An arginine on a strand of the target's binding surface is the residue to watch, because binder side chains of several kinds gather around it: acids, a valine, an asparagine and a tryptophan. It belongs to a PDZ domain-containing protein from a mollusc, and PDZ domains are best known for gripping the tail ends of other proteins. The binder is a small helical protein of 76 residues. Structures and outcomes alike were computed, not measured: each effect reported here rests on how a structure prediction model scored the interface.

Target sequence: MTSVLTLEAKLERTEKSTPWGFRMQGGKDFNSPLTIQKVNPGSLAAKCGLQVGDIILKIGSTATDSLRHTEAQSNILQSGNHLDLLLQSPALTSRADLTLASNYY
Starting binder sequence: QFQGEPLTPEEDEIVDEMNQITLNLDGFSAAELKRMRRRYRRLAKEYGMKGSALGWYRLFKDAVTKSIAEKEAAAQ

Modelled complex:
Amino acid sequence: MTSVLTLEAKLERTEKSTPWGFRMQGGKDFNSPLTIQKVNPGSLAAKCGLQVGDIILKIGSTATDSLRHTEAQSNILQSGNHLDLLLQSPALTSRADLTLASNYY
Amino acid sequence: QFQGEPLTPEEDEIVDEMNQITLNLDGFSAAELKRMRRRYRRLAKEYGMKGSALGWYRLFKDAVTKSIAEKEAAAQ
Repeated sequence: MTSVLTLEAKLERTEKSTPWGFRMQGGKDFNSPLTIQKVNPGSLAAKCGLQVGDIILKIGSTATDSLRHTEAQSNILQSGNHLDLLLQSPALTSRADLTLASNYY
Repeated sequence: QFQGEPLTPEEDEIVDEMNQITLNLDGFSAAELKRMRRRYRRLAKEYGMKGSALGWYRLFKDAVTKSIAEKEAAAQ
């Protein structure tokens, strides 16, 4: 069995138009876990430590296992400028790096 | 998640732009979203997007179209 971690990422921004800087794939309608597909260098997602391959288990308080892709997008939109993600990361061995967030003012 | 050809580097950048708009729809007016929808429709046609790129474009188009309608209804 691979070692996996459940990690919390807290992303913050000052404006709703500021990109989070990640792309996700999957969802119930694609019969695959909601997963980080890309993290843009220098983005809020990169600074928070999101990694390609991380499975998004929760958006805010909402579990993603029954969400269609567009429903997951809606949950991210509803989070406003404070986006909390619960991640399952097969590649990570450190938890502290995923609890840091960058604020842009 | 989408069938077909993988993204070229140029398509990957365009898809990133579309994806970031889709995740931040509340940050744009209906007028801005209409201009963005036209821009990416033209880019999809110019690059002959198919396979994975077309899948991402369709997802973007549907999300933006729905957001425009919601914003215009709220302004009525």

That arginine is the target's R23. In the starting design, the binder's D12 and D16, both on its first helix, formed salt bridges with R23 and the target's K38. V15 and N19 from the same helix packed against R23, as did W56 from the third helix. Further along helix 1, Q20 hydrogen-bonded through its side chain to the backbone of the target's G21 and F22, L23 sat against Q73 and I76, N24 bonded to R13, and L25 met L77. At the binder's front end, Q1 and F2 lay on the target's F30. This was the first working design.

Summary for V15L: a large setback, by prediction. V15 had packed against the target's R23 from the middle of helix 1, and L15 made only marginal contact with it. W56 also moved its packing from R23 to Q25, and Q1 lost its hydrogen bond to the backbone of G26. The extra length of leucine may have fitted poorly here. The working design stayed as it was.

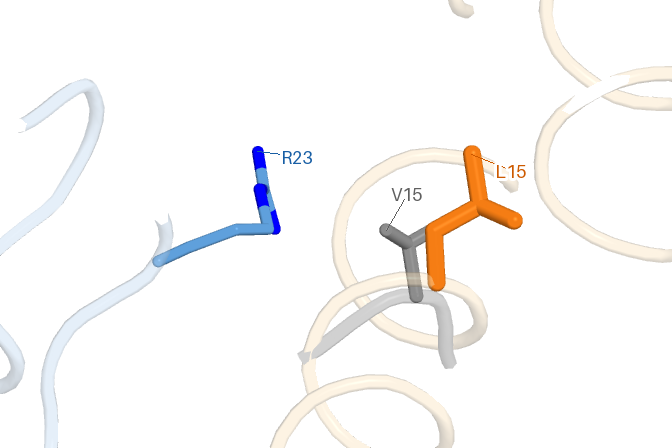
Close-up of V15L, with the old side chain in gray, the new one in orange and the target's R23 in blue. Here and below, any dashes link polar atoms that lie close in one sampled model; the text counts only contacts that most of the models share.

Binding to the target after D12N/N19A: much reduced, tentatively, in the model's estimate. D12 had held salt bridges to the target's R23 and K38, and N19 had packed on R23. The variant gave no pose reliable enough to read new contacts from. N12 carries no charge to pair with those two basic residues, a likely part of the loss, but the swaps came together and their shares can't be separated. The working design was kept.

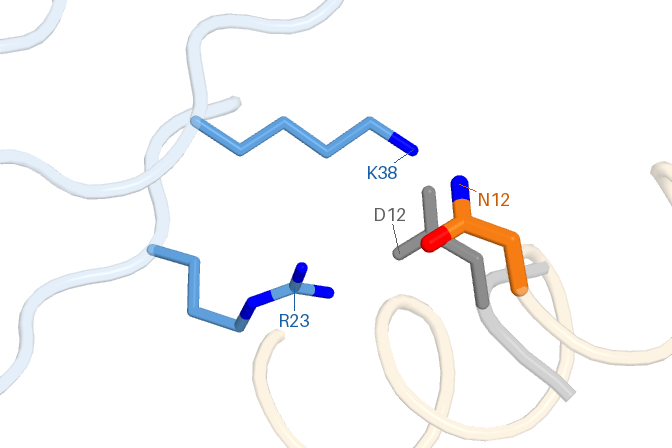
Close-up of D12N, with the variant laid onto the earlier design's pose, near the target's R23 and K38.

So here's the deal with the D16Y/L23F variant: it was predicted to bind the target much worse. D16 had paired with the target's R23 and K38, while L23 had packed against Q73 and I76 on a target helix. Again the model settled on no dependable pose. Tyrosine lacks the negative charge that D16 offered two basic residues, which may have contributed, though L23F could equally have done harm. Neither swap was carried forward.

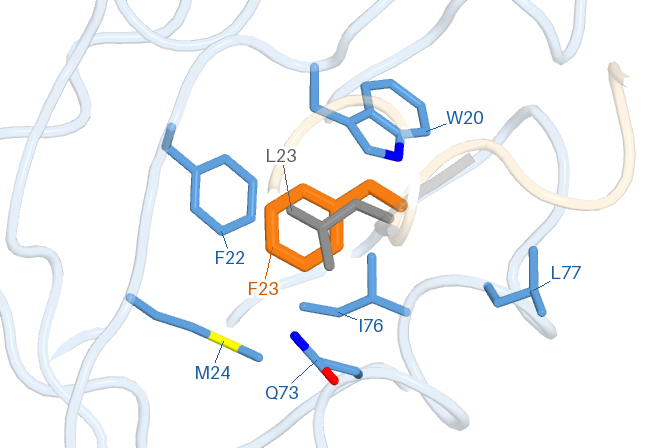
Close-up of L23F, with the target's W20, F22, M24, Q73, I76 and L77 drawn.

Summary for Q3M/D26N: a predicted improvement. Position 3, in the binder's front loop, had made no steady contact as glutamine. M3 packed on the target's Q25, F30 and H69, and its backbone hydrogen-bonded to Q37. At the end of helix 1, residue 26 grazed K16 and L77 both before and after. Q1 gave up its contacts with Q25 and G26. The greasy methionine probably suited F30 better than glutamine did, but the test didn't separate the two swaps. Both went into the working design.

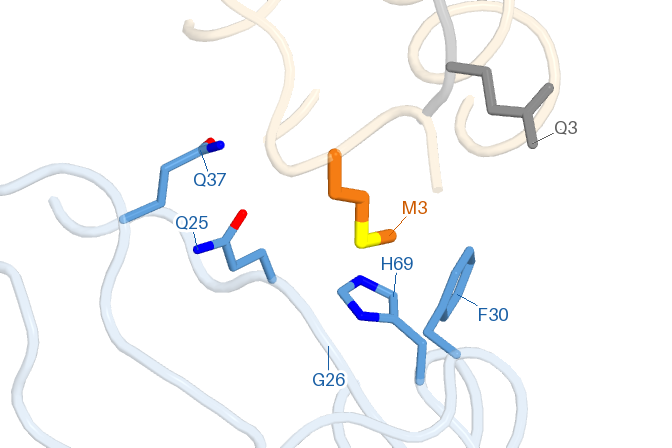
Close-up of Q3M, with the old binder laid onto the new pose, near the target's Q25, G26, F30, Q37 and H69.

Binding to the target after M3Q/G4Q: greatly reduced, tentatively, as computed. This put glutamine back at position 3 and added a second one beside it. M3 lost all its contacts, and G4 lost the hydrogen bond its backbone had made to the target's Q25. D16 gained a salt bridge with K38 and Q20 packed on G21, yet the prediction still fell. Two polar side chains in place of methionine and glycine may have suited this patch badly; which mattered more is unknown. The working design kept M3 and G4.

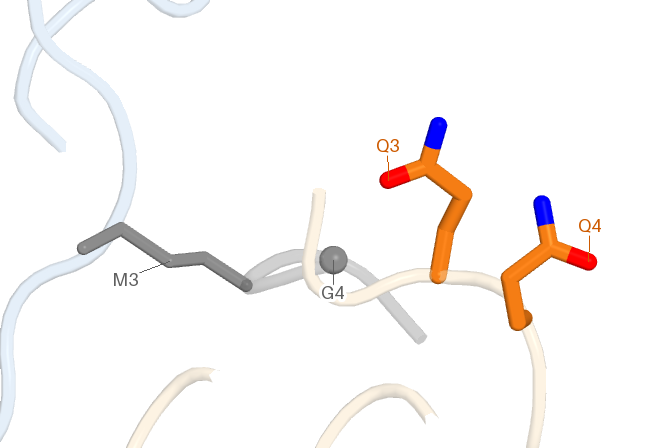
Close-up of M3Q/G4Q, with the old binder laid onto the new pose and no target residue close enough to be drawn.

So here's the deal with the G4T/N24D variant: it was expected to bind the target worse. G4's backbone bond to Q25 gave way to light contact with Q25 and Q37. Near the end of helix 1, N24 had bonded through its side chain to the backbone of the target's K16, and D24 packed on K16 instead. N19 also lost its packing on R23, and L23 its packing on F22. Any side chain at position 4 adds bulk that glycine lacks, which may have disturbed the loop, but the blame can't be divided between the swaps. The working design was unchanged.

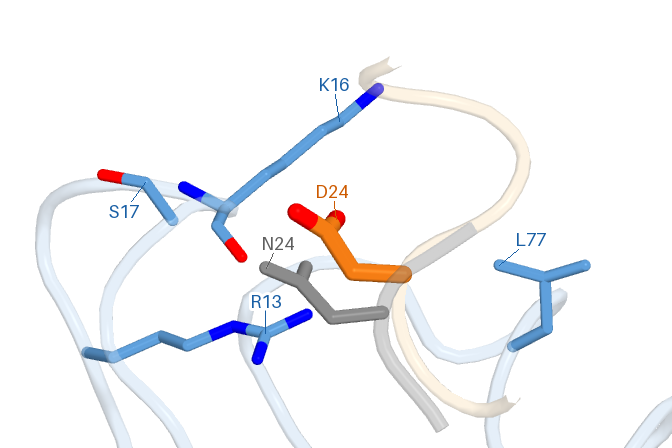
Close-up of N24D, with the target's R13, K16, S17 and L77 drawn.

Summary for N19D/L59I: a large predicted setback. N19, on helix 1, had hydrogen-bonded through its side chain to the backbone of the target's F22 while packing on R23. D19 kept the packing and lost the bond. On helix 3, I59 settled on H69, where L59 had made only light contact with H69 and T70. The new negative charge beside R23 formed no salt bridge, so it may not have repaid the lost bond. With two swaps in play, that remains a guess. Neither was kept.

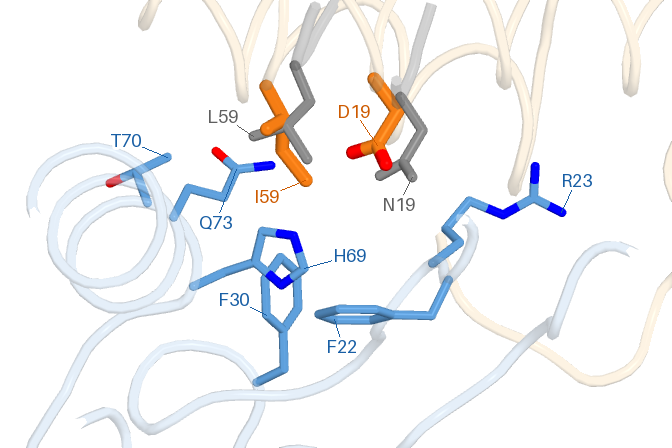
Close-up of N19D/L59I, with the target's F22, R23, F30, H69, T70 and Q73 drawn.

Binding to the target after V15Q: sharply reduced, tentatively, by the model's reckoning. Q15 merely brushed the target's R23, where V15 had packed on it. W56 picked up Q25 and H69, but M3 lost its packing on Q25 and F30 and its backbone bond to Q37. Leucine and glutamine differ in polarity, yet both are longer than valine and both lost the R23 packing, so size is the likelier common cause. V15 remained in the working design.

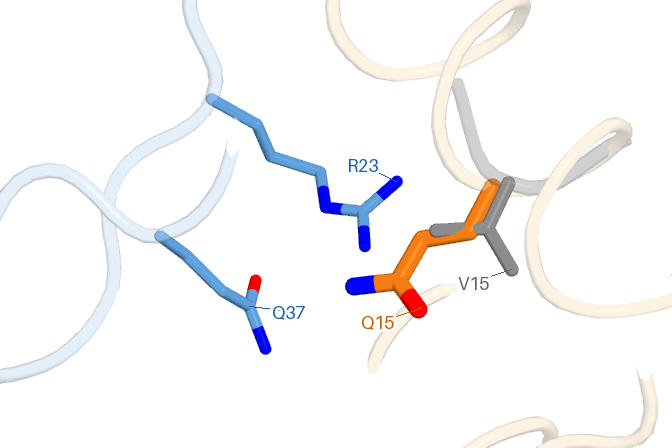
Close-up of V15Q, with the target's R23 and Q37 drawn.

So here's the deal with the Q20L variant: it was modelled as binding the target much worse. L20 still packed on the target's P19, as Q20 had. What disappeared were the side-chain hydrogen bonds to the backbone of G21 and F22, which leucine, being nonpolar, cannot make. N19 lost its own bond to F22's backbone too, and L23 its packing there. The lost polar contacts are the probable reason. Q20 stayed.

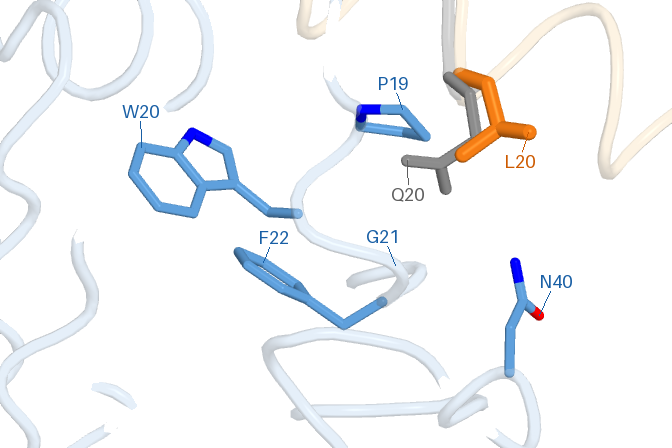
Close-up of Q20L, with the target's P19, W20, G21, F22 and N40 drawn.

Summary for W56K/L59I: a large setback, as predicted. W56, on helix 3, had packed on the target's R23; K56 made only faint contact with M24, Q37 and H69. I59 packed on T70. M3 lost its backbone bond to Q37 and its packing on H69. Lysine shares R23's positive charge and has no aromatic ring, so it was probably a poor stand-in, though L59I was also present and its part is unclear. The working design kept W56 and L59.

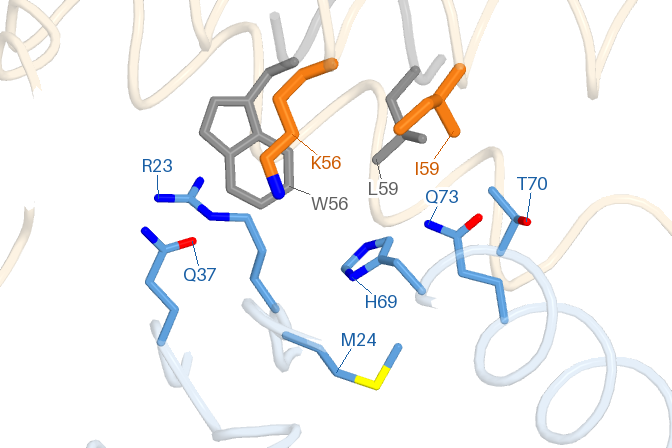
Close-up of W56K/L59I, with the target's R23, M24, Q37, H69, T70 and Q73 drawn.

Binding to the target after K66A: about unchanged, tentatively, in the prediction. K66 sits on helix 3 and had no steady contact with the target, and neither did A66. A swap away from the interface would be expected to matter little. The working design kept its lysine.

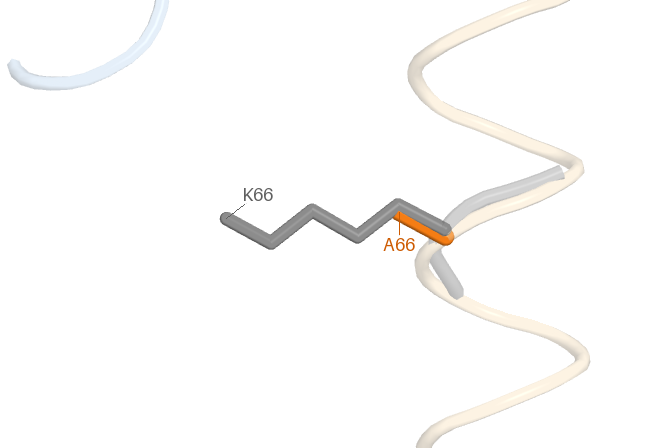
Close-up of K66A, with no target residue close enough to be drawn.

So here's the deal with the M3F variant: it was predicted to bind the target worse. On paper F3 kept everything M3 had, namely the packing on the target's Q25, F30 and H69 and the backbone bond to Q37, and it added G26. The contacts therefore don't explain the drop. The working design held on to M3.

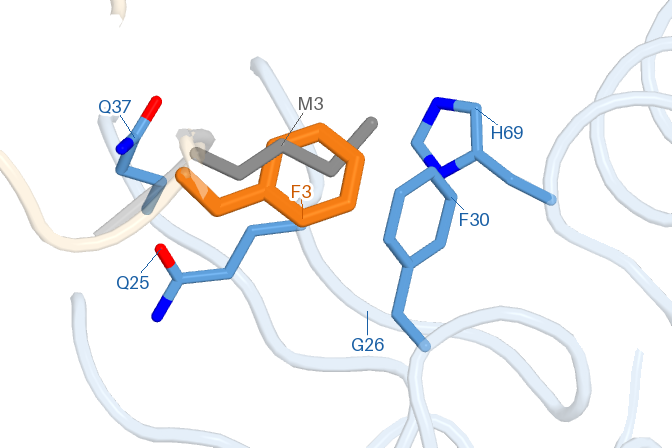
Close-up of M3F, with the target's Q25, G26, F30, Q37 and H69 drawn.

Summary for L7F: a setback, according to the prediction. Residue 7 lies in the binder's front loop and touched the target's R23 only lightly, with either side chain. The visible change was at M3, whose backbone lost its hydrogen bond to Q37. The larger phenylalanine may have shifted the loop slightly, though the contacts alone can't confirm it. L7 was retained.

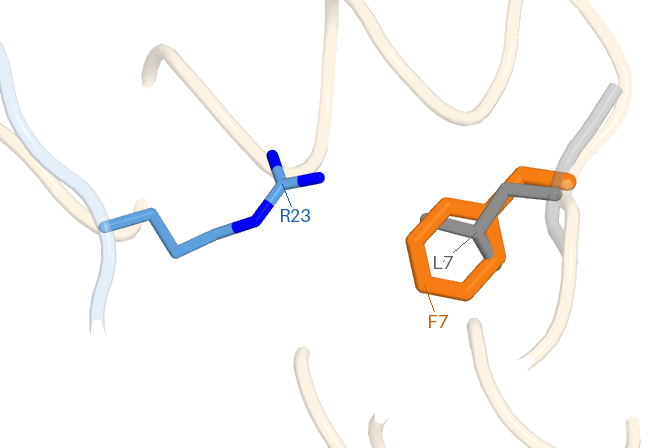
Close-up of L7F, with the target's R23 drawn.

Binding to the target after D16H/L23M: heavily reduced, tentatively, as modelled. D16 had packed on the target's K38 and hydrogen-bonded to N40, and L23 had packed on F22, Q73 and I76. No trustworthy pose came back, so the new contacts are unknown. Like tyrosine before it, histidine lacks aspartate's negative charge, which may have counted against it near R23 and K38. L23M came along with it, so its own effect is hidden. The working design did not change.

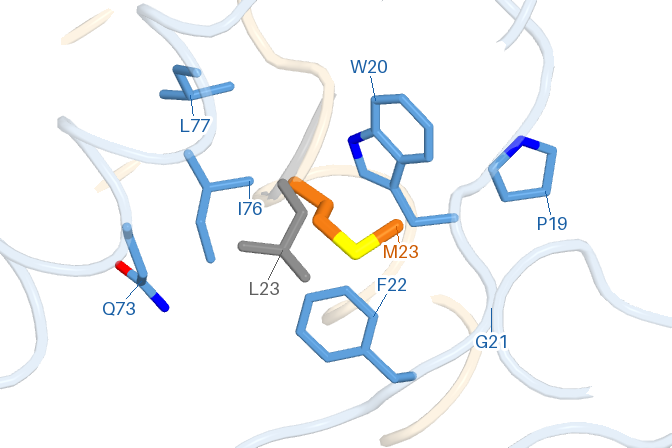
Close-up of L23M, with the variant laid onto the earlier design's pose, near the target's P19, W20, G21, F22, Q73, I76 and L77.

So here's the deal with the L23W variant: it was computed to bind the target much worse. This time position 23 was changed alone. W23 held on to Q73 and I76 and added M24 and L77, but it lost F22, and the neighboring L25 lost its packing on L77. Tryptophan is far bulkier than leucine and may have crowded L25 out. L23 stayed in place.

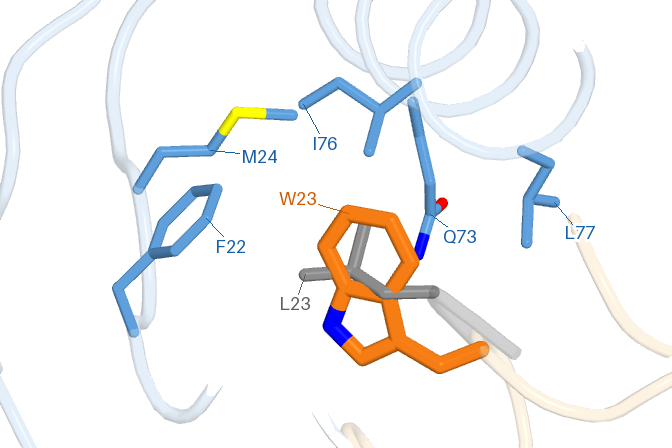
Close-up of L23W, with the target's F22, M24, Q73, I76 and L77 drawn.

Summary for L25M: an improvement, in prediction. Near the end of helix 1, M25 packed on the target's L77 just as L25 had. Around it, N26 gained a side-chain hydrogen bond to the backbone of L77, and F28 packed on S17. Methionine is also nonpolar, so it suited the greasy L77, and the added neighboring contacts may account for the gain. M25 joined the working design.

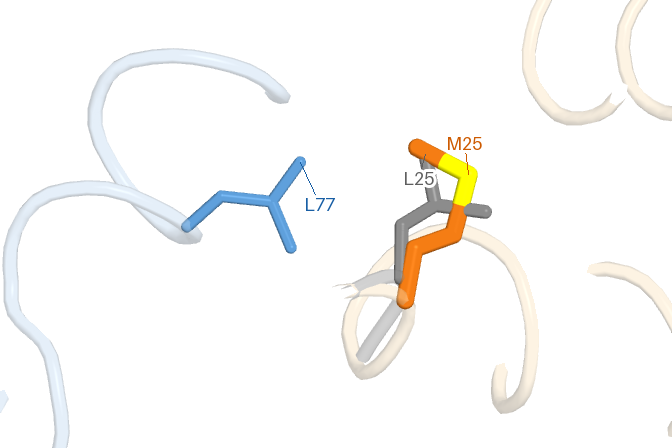
Close-up of L25M, with the target's L77 drawn.

Binding to the target after N24S: improved, tentatively, by the model's estimate. S24 kept N24's hydrogen bond to the target's R13 and its packing on S17, and its side chain added a bond to the backbone of T18. Serine is smaller but still polar, so it could keep the hydrogen bonding this loop offers, and the extra bond is a plausible source of the gain. S24 was carried forward.

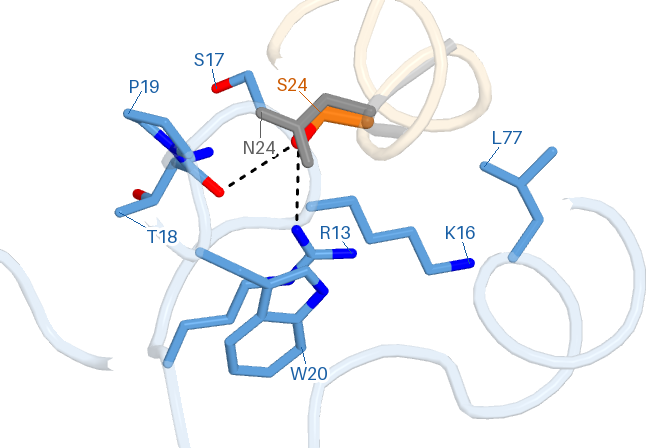
Close-up of N24S, with the target's R13, K16, S17, T18, P19, W20 and L77 drawn.

So here's the deal with the M25F variant: it was predicted to bind the target about the same. F25 still packed on the target's L77, and T22 newly packed on Q73, while N26 lost its bond to L77's backbone. One gain and one loss may have roughly cancelled. The working design kept M25.

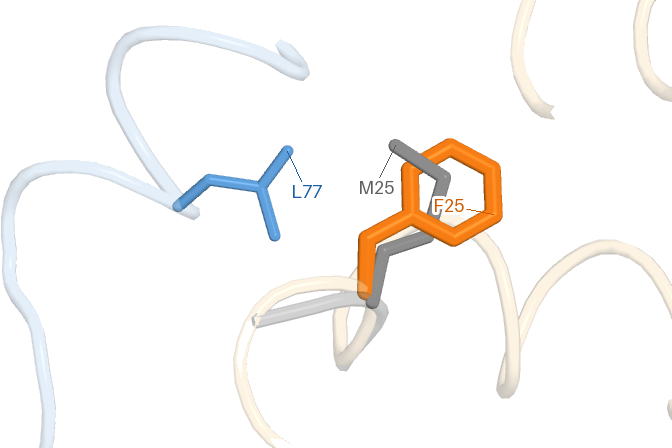
Close-up of M25F, with the target's L77 drawn.

The overall best was therefore the N24S variant, which carried Q3M, D26N, L25M and N24S together. It was predicted to bind far better than the starting design, with a confidently modelled interface.

Final binder sequence: QFMGEPLTPEEDEIVDEMNQITLSMNGFSAAELKRMRRRYRRLAKEYGMKGSALGWYRLFKDAVTKSIAEKEAAAQ

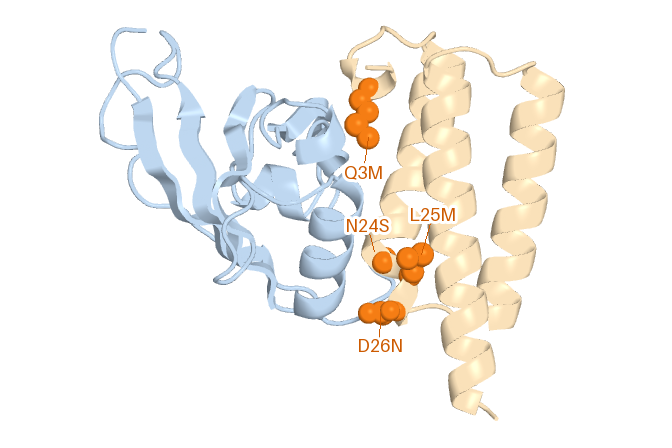
The whole final complex, with the target in pale blue, the binder in pale orange and the side chains that differ from the start as orange spheres.

For this target, the predictions favor a binder whose first helix meets R23 and K38 with acids at positions 12 and 16. Every variant that removed one of those acids fell sharply, though always with a second swap alongside. Between them, position 15 wants a compact nonpolar side chain: valine outdid both leucine and glutamine in single swaps. Position 20 needs a polar side chain that can reach the backbone of G21 and F22, as the single swap to leucine showed. Asparagine at 19 and tryptophan at 56 also look worth keeping beside R23, with less certainty, since they were tested only in pairs.

Toward the end of that helix, leucine at 23 suits F22, Q73 and I76, and tryptophan there is best avoided. Position 25 wants a nonpolar side chain against L77, with methionine ahead of leucine and level with phenylalanine. Position 24 favors small, polar serine near R13, S17 and T18. In the front loop, methionine at 3 looks good against F30 and H69 and was favored over phenylalanine, although its gain over glutamine was never isolated. Glycine at 4 and leucine at 7 are safer left alone, the glycine with more doubt because it changed only in pairs. Position 66, away from the interface, appears free to vary, at least to alanine.